# Minibinder variants against a bacterial thiamine-binding protein domain

The surface covered by this binder lay mainly on two helical stretches of its target, a bacterial thiamine-binding protein domain-containing protein. The patch was rich in alanine, with valine, leucine, proline, serine and some charged residues alongside.

Target sequence: MLAEIQVSPRPSGTDDDRYAHVDAAIAVIESSGLVHEVGAMGTTVQGSPDEIWPLLRAVHEATLAAGADGVTSVIKVGQARGDAGPSILDLVGKFRRGSGECAPAAD

Starting minibinder, 70 residues: GRLRSHGGYYTEEQALEFMLRYFRSKGLENASRERIVQIVRIFLFALLGVDPNDEELIQEEADRVRRALQ

Co-folded model of the target and the binder:
């Protein structure tokens, strides 16, 4: 199962740390031990349904625990029957090989 | 123990694993007690639904985390 979540807490942080509430949500994802990728428009996470669904709730609510007055989240989920769906690597790997086209120099 | 009665989709042991993974990956094993308490407050609410104002539970779990990081 794949999910992408973008949190938009109000405010995004404090006067001393402008993104403190956003960073709290990212901290929960990074601490899950799940395969993930932080993107410009949100964070993609890969796991079983029983891992992903509670994580999405936890990520959303972490912004409130950090001190946000409210939060709006955009969540996109993709799931195939019997966990036959693509991985993050399957989806992004074909686009990222071009960025690493420099061959290792022979010693 | 007491954290398991707060509800949510995570167990107390899963929540501890999240927190230890966070502190180790960020190199925060020796963070100040107050920094540990603030991070633990977020994780306990987000993972276990612990009231962020329940200072007694949060301080106890922060001490447990500090001991586990040693």
């Amino acid at each position: 199962m794949l999910a992408e979540i973008q949190v938009s807490p109000r405010p995004s942080g404090t006067d001393d740390d402008r993104y403190a509430h956003v960073d709290a949500a990212i901290a929960v994802i990074e601490s899950s031990g799940l395969v993930h990728e932080v993107g410009a428009m949100g964070t993609t996470v890969q796991g079983s349904p029983d891992e992903i669904w509670p994580l999405l709730r936890a990520v959303h609510e972490a912004t409130l625990a950090a001190g946000a007055d409210g939060v709006t989240s955009v969540i996109k989920v993709g799931q195939a029957r019997g966990d036959a769906g693509p991985s993050i690597l399957d989806l992004v790997g074909k686009f990222r090989r071009g960025s690493g086209e420099c061959a290792p120099a022979a010693d | 123990g007491r954290l398991r009665s707060h509800g949510g989709y995570y167990t107390e042991e899963q929540a501890l694993e999240f927190m230890l993974r966070y502190f180790r990956s960020k190199g925060l094993e020796n963070a100040s007690r107050e920094r540990i308490v603030q991070i633990v407050r977020i994780f306990l609410f987000a993972l276990l639904g612990v009231d962020p104002n329940d200072e007694e539970l949060i301080q106890e779990e922060a001490d447990r985390v500090r001991r586990a990081l040693q």

All structures were computed, and every verdict on binding came from a prediction about the interface, not a measurement. Each variant was made from the incumbent, the best design up to that point, and compared with it. A substitution was carried forward only when its variant became the incumbent.

## Phenylalanine 43 to glutamine

Phe43, in the binder's second helix, rested against target Ala27, Val28 and Ser31. With glutamine there, the design was predicted to bind far more weakly. No reliable bound arrangement emerged. A polar amide was probably a poor replacement for a ring covering largely nonpolar surface.

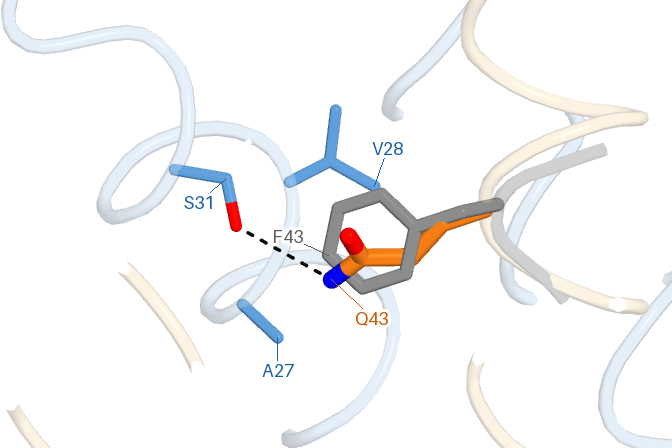
Phenylalanine 43 to glutamine, with the old side chain in gray, the new one in orange and target Ala27, Val28 and Ser31 in blue. These views use one predicted model apiece and draw its polar contacts as dashes; the text counts only contacts that most of the models share.

## Tyrosine 22 to serine

In the binder's first helix, Tyr22 touched target Ala27. The serine variant was predicted to bind more weakly than the incumbent, and its placement on the target was uncertain. Serine was likely too short to span the gap that the ring had filled.

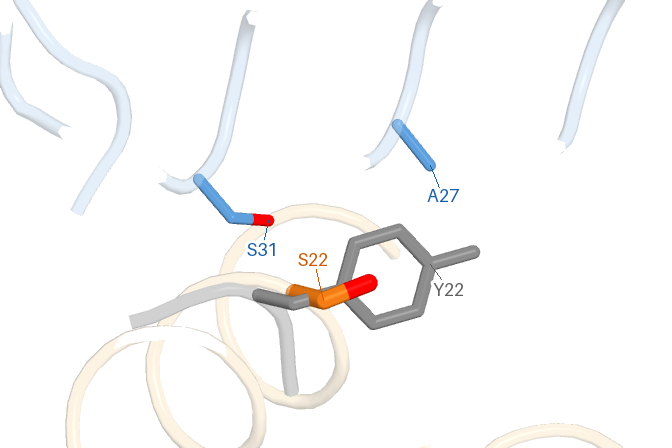
Tyrosine 22 to serine, beside target Ala27 and Ser31.

## Tyrosine 10 to leucine

The binder's loop residue Tyr10 lay against target Pro54 and hydrogen-bonded to the backbone of Leu55. Predicted binding was much weaker with leucine, and the complex could not be modelled with confidence. Leucine kept the nonpolar character but lacked both the flat ring and the hydroxyl, either of which may have mattered.

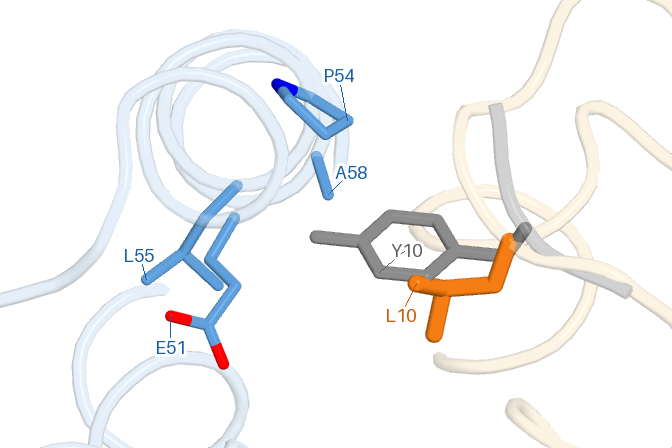
Tyrosine 10 to leucine, overlaid on the incumbent's pose near target Glu51, Pro54, Leu55 and Ala58.

## Tyrosine 10 to isoleucine

Isoleucine replaced the same binder tyrosine, the partner of target Pro54 and Leu55. This variant was also predicted to bind far more weakly, with no dependable position on the target. Branching the side chain closer to the backbone did not help, suggesting that aliphatic bulk could not stand in for tyrosine.

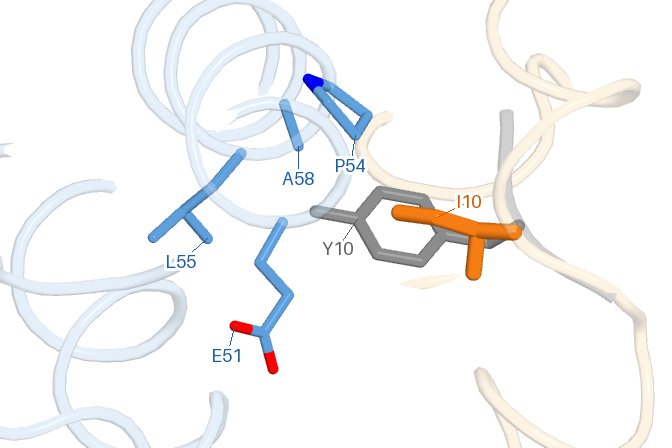
Tyrosine 10 to isoleucine, superimposed on the incumbent's pose with target Glu51, Pro54, Leu55 and Ala58.

## Arginine 21 to tyrosine

Arg21, in the binder's first helix, hydrogen-bonded to the backbone of target Ser31 and leaned on Ser31 and Gly33. Tyrosine brought a large drop in predicted binding and left the new contacts unresolved. Arginine suits the exposed carbonyls at the end of a helix, and a rigid ring probably could not reach this one in the same way.

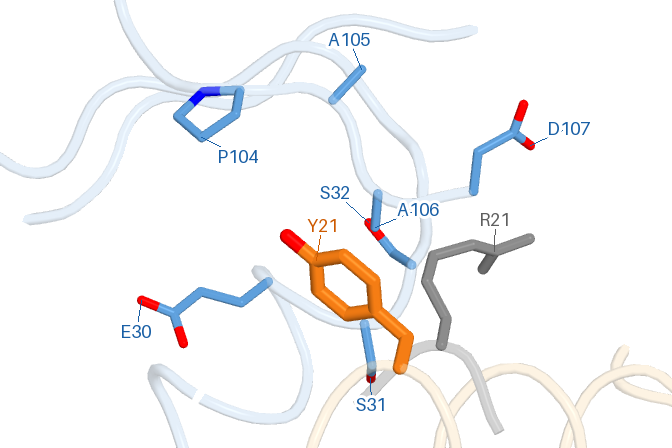
Arginine 21 to tyrosine, with target Glu30, Ser31, Ser32 and the stretch from Pro104 to Asp107.

## Alanine 46 to threonine

The methyl group of Ala46, in the binder's second helix, met target Ala58 and Ala62. With threonine, the binder was expected to bind much more weakly, and it could not be placed reliably. The helices probably approached too closely here to admit a branched, partly polar side chain.

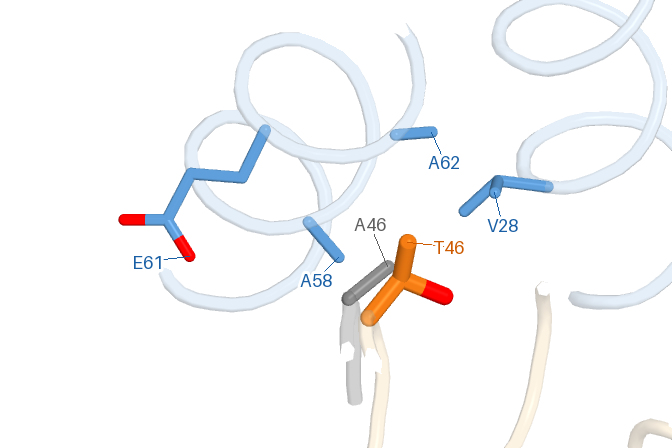
Alanine 46 to threonine, among target Val28, Ala58, Glu61 and Ala62.

## Phenylalanine 18 to leucine

From the binder's first helix, Phe18 contacted target Ser31, Ser32 and Leu55. The leucine variant was predicted to bind far more weakly and gave no trustworthy complex. Its shorter, forked side chain may have fitted poorly where the flat ring had been.

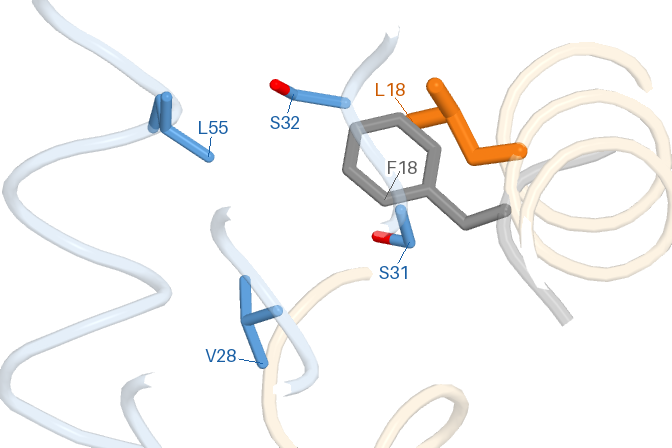
Phenylalanine 18 to leucine, facing target Val28, Ser31, Ser32 and Leu55.

## Isoleucine 39 to threonine

Ile39, in the binder's second helix, made no consistent contact with the target. The threonine variant was predicted to bind more tightly and became the incumbent. Thr39 had no lasting target contact either, so the contacts did not explain the gain.

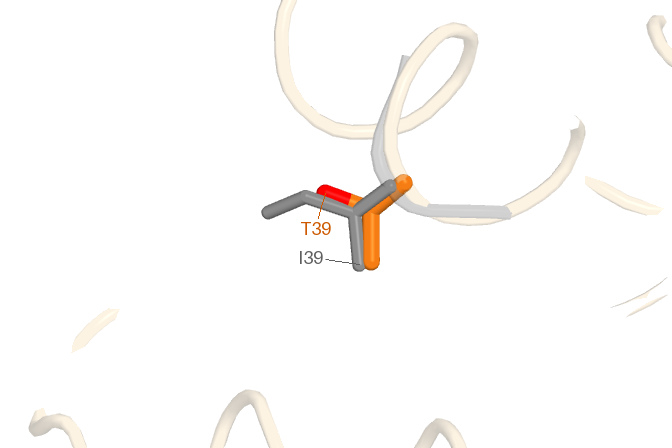
Isoleucine 39 to threonine, with no target residue near enough to be drawn.

## Lysine 26 to asparagine

Lys26, in the binder's first helix, formed a salt bridge with target Glu30. Asparagine made predicted binding far weaker than that of the new incumbent. Asn26 did not engage the target consistently, probably because it had neither the reach nor the positive charge to pair with the glutamate.

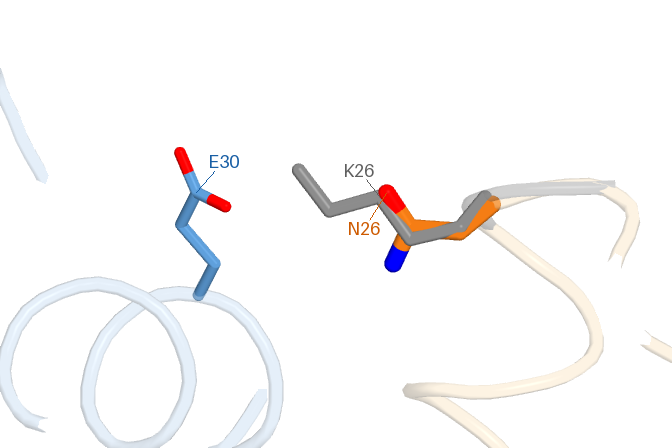
Lysine 26 to asparagine, opposite target Glu30.

## Phenylalanine 18 to tyrosine

This substitution added a hydroxyl to the binder ring that touched target Ser31, Ser32 and Leu55. The resulting design was predicted to bind much more weakly, and its binding geometry was unclear. The hydroxyl may have crowded the site or been buried without a hydrogen-bond partner.

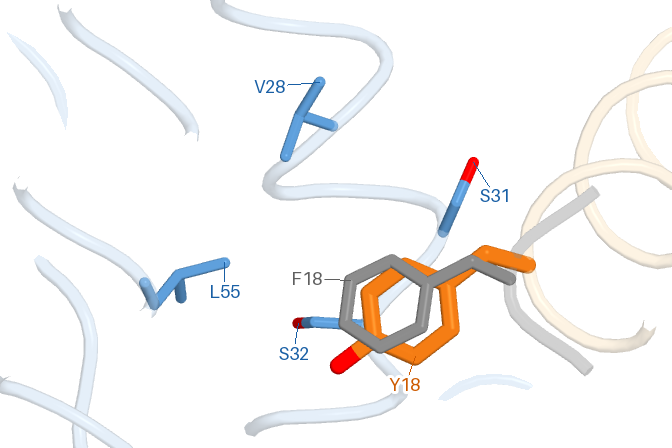
Phenylalanine 18 to tyrosine, near target Val28, Ser31, Ser32 and Leu55.

## Isoleucine 42 to alanine

Ile42, in the binder's second helix, sat among target Ala24, Ala62, Ala65 and Ala66. Trimming it to alanine greatly weakened predicted binding, and no convincing complex formed. Because those target side chains were so small, the binder probably had to supply the bulk that filled the space between them.

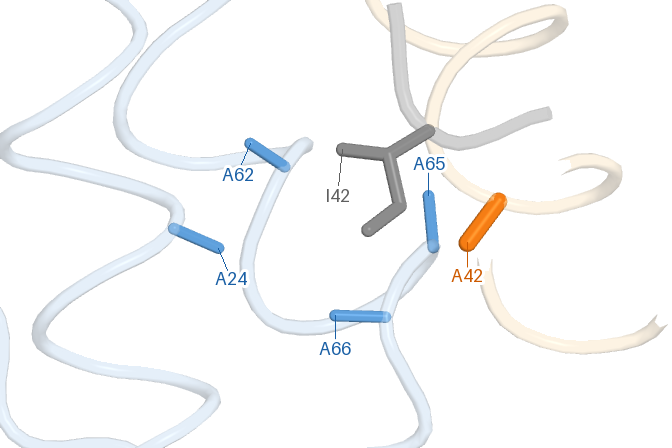
Isoleucine 42 to alanine, with target Ala24, Ala62, Ala65 and Ala66.

## Tyrosine 10 to arginine

Arginine took the place of binder Tyr10, which met target Pro54 and the Leu55 backbone. The variant was predicted to bind far more weakly, and its contacts could not be assigned. Arginine can donate hydrogen bonds, yet like leucine and isoleucine it fell short, suggesting that the site favored tyrosine's particular shape and chemistry.

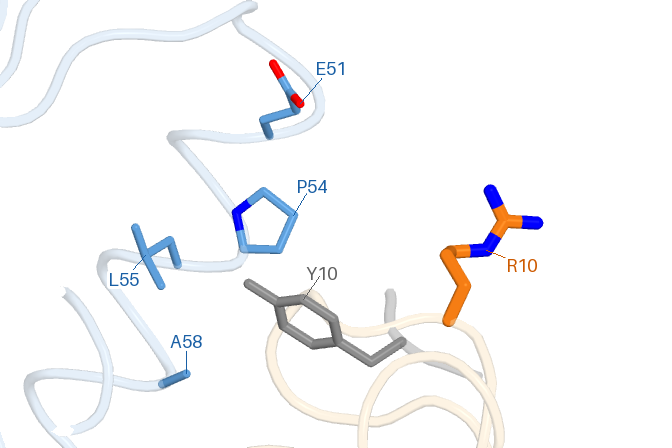
Tyrosine 10 to arginine, laid over the incumbent's pose beside target Glu51, Pro54, Leu55 and Ala58.

## Isoleucine 42 to tyrosine

Binder Ile42, in contact with target Ala24, Ala62, Ala65 and Ala66, was exchanged for an aromatic residue. Much weaker binding was predicted, with no well-defined placement. Tyrosine was probably too long and rigid for this space, which together with the alanine result pointed to a limited range of acceptable sizes.

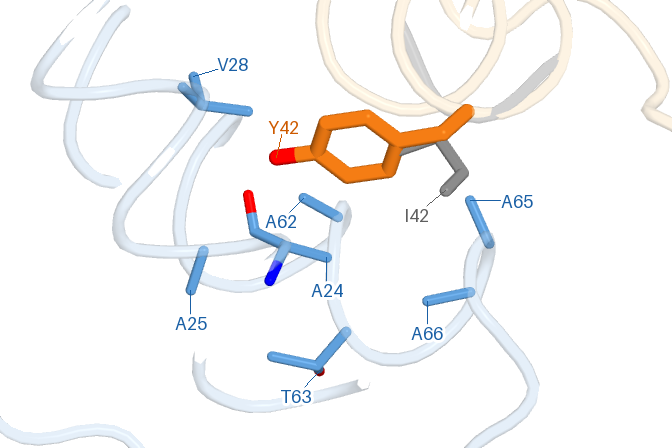
Isoleucine 42 to tyrosine, overlaid on the incumbent's pose among target residues including Ala24, Val28, Ala62, Ala65 and Ala66.

## Phenylalanine 18 to methionine

Methionine replaced binder Phe18 and its contacts with target Ser31, Ser32 and Leu55 were put to the test again. Predicted to bind more tightly, this variant became the incumbent, retaining Thr39.

Met18 touched target Ser31 and Ser32 but not Leu55. Nearby, binder Tyr22 gained a contact with target Ser31, while binder Arg21 stopped packing against that serine. The flexible, unbranched methionine may have allowed a fit that phenylalanine, tyrosine and forked leucine could not adopt.

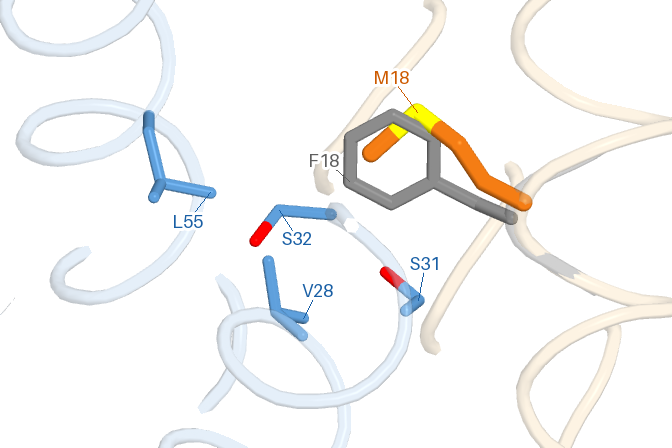
Phenylalanine 18 to methionine, alongside target Val28, Ser31, Ser32 and Leu55.

## Alanine 46 to tyrosine

Binder Ala46, which faced target Ala58 and Ala62, was given a phenol ring. Predicted binding fell far below the incumbent's, and the bound orientation was uncertain. If threonine had already been too large, tyrosine would likely have held the helices apart.

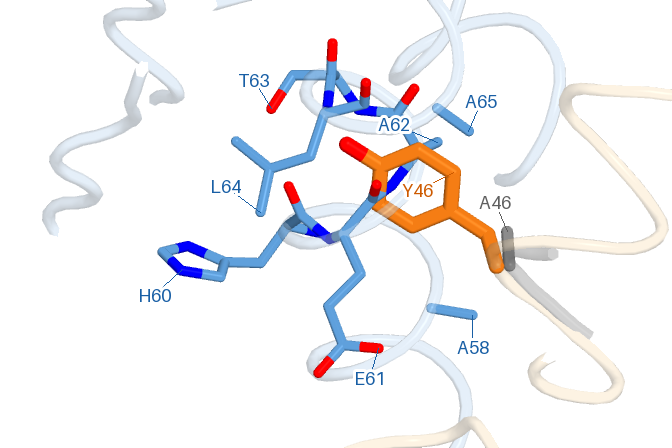
Alanine 46 to tyrosine, superimposed on the incumbent's pose with target Ala58 and His60 through Ala65.

## Phenylalanine 45 to alanine

Phe45, in the binder's second helix, lay across target Glu61 and Ala65. With alanine, the design was predicted to bind more tightly, and it took over as incumbent, keeping Thr39 and Met18.

Ala45 only grazed target Ala65, and binder Ile42 lost its contact with that residue. These losses alone did not explain the gain. The ring may have sat awkwardly beside the charged glutamate, or alanine may have favored the binder's helix.

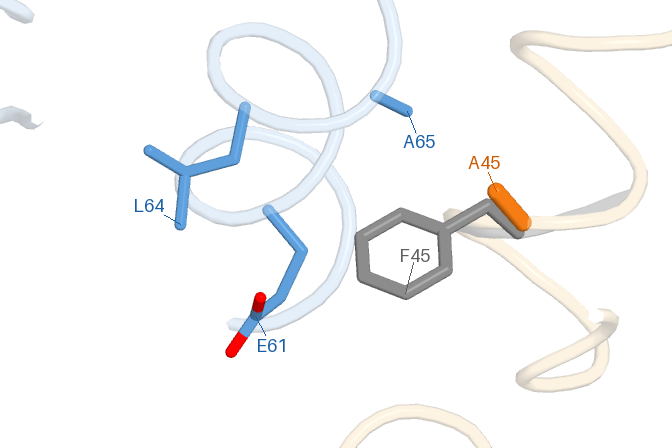
Phenylalanine 45 to alanine, next to target Glu61, Leu64 and Ala65.

## Isoleucine 42 to lysine

In the incumbent, Ile42 now touched target Ala24, Ala62 and Ala66. The lysine variant was predicted to bind far more weakly. Lys42 kept only the contact with Ala66, and binder Met18 lost touch with target Ser32. Burying a charge among alanines is costly, so lysine probably could not settle where isoleucine had.

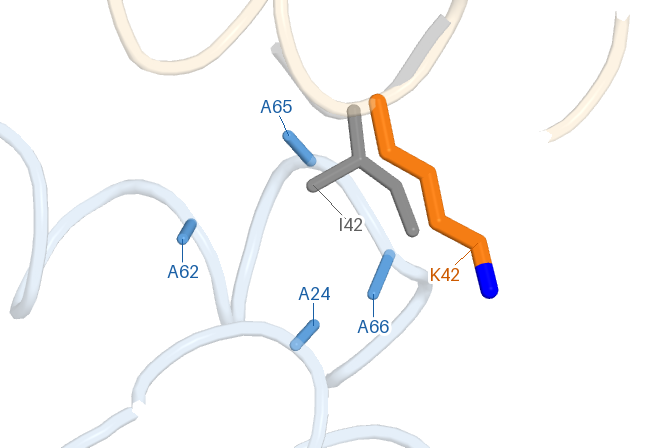
Isoleucine 42 to lysine, near target Ala24, Ala62, Ala65 and Ala66.

## Alanine 46 to lysine

Lysine was substituted for binder Ala46, the neighbor of target Ala58 and Ala62. Binding was computed to be much weaker, and no credible arrangement was found. Any attraction to nearby target Glu61 apparently did not offset the added size, consistent with the threonine and tyrosine results.

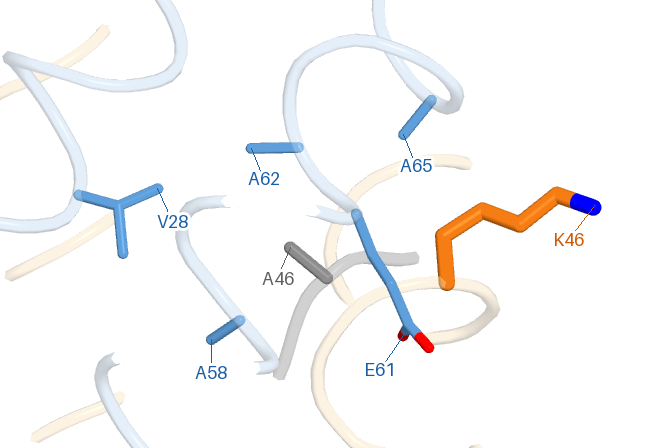
Alanine 46 to lysine, with target Val28, Ala58, Glu61, Ala62 and Ala65.

## Phenylalanine 43 to valine

Valine replaced binder Phe43, which covered target Ala27, Val28 and Ser31. The variant was predicted to bind far more weakly, and its interface remained undefined. Read with the glutamine result, this suggested that nonpolar character alone was insufficient and that the ring's breadth and reach mattered.

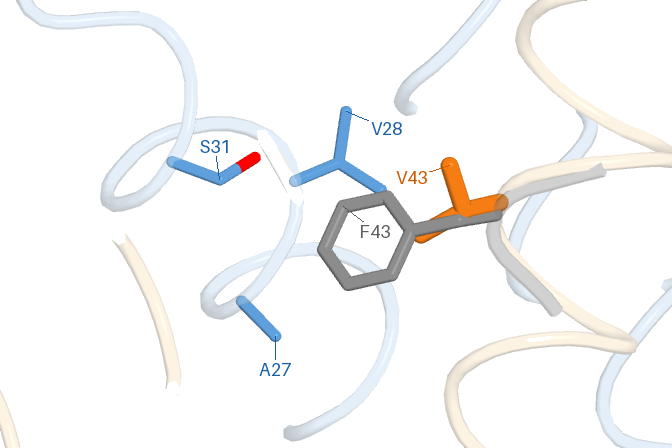
Phenylalanine 43 to valine, against target Ala27, Val28 and Ser31.

## The design with Met18, Thr39 and Ala45

The best design overall combined isoleucine 39 to threonine, phenylalanine 18 to methionine and phenylalanine 45 to alanine. It was predicted to bind far more tightly than the starting design, and its interface was modelled with confidence.

Final sequence: GRLRSHGGYYTEEQALEMMLRYFRSKGLENASRERIVQTVRIFLAALLGVDPNDEELIQEEADRVRRALQ

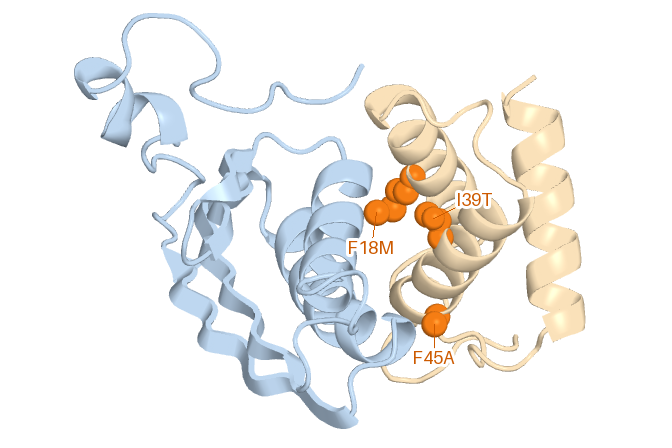
The whole final complex, with the target in pale blue, the binder in pale orange and the side chains that differ from the start as orange spheres.

## What the predictions favored

On the binder's second helix, the predictions favored nonpolar side chains sized to the target's alanine-rich face: Ile42 among target Ala24, Ala62 and Ala66, the broad Phe43 ring over Ala27, Val28 and Ser31, and tiny Ala46 against Ala58 and Ala62. Alanine was preferred to phenylalanine at binder position 45, and threonine to isoleucine at 39, for reasons the contacts left open.

On the first helix, they favored flexible Met18 beside target Ser31 and Ser32, aromatic Tyr22 on target Ala27 and Ser31, Arg21 hydrogen-bonded to the target's Ser31 backbone, and positively charged Lys26 paired with target Glu30. In the binder's loop, Tyr10 met target Pro54 and the Leu55 backbone. Binder Tyr9 also touched Pro54 but was never varied.

The binder changes to avoid, by these predictions, were enlarging position 46, putting a tiny, bulky or charged residue at 42, using leucine or tyrosine at 18, removing the rings at 10, 22 or 43, and giving up the polar contacts of Arg21 or Lys26.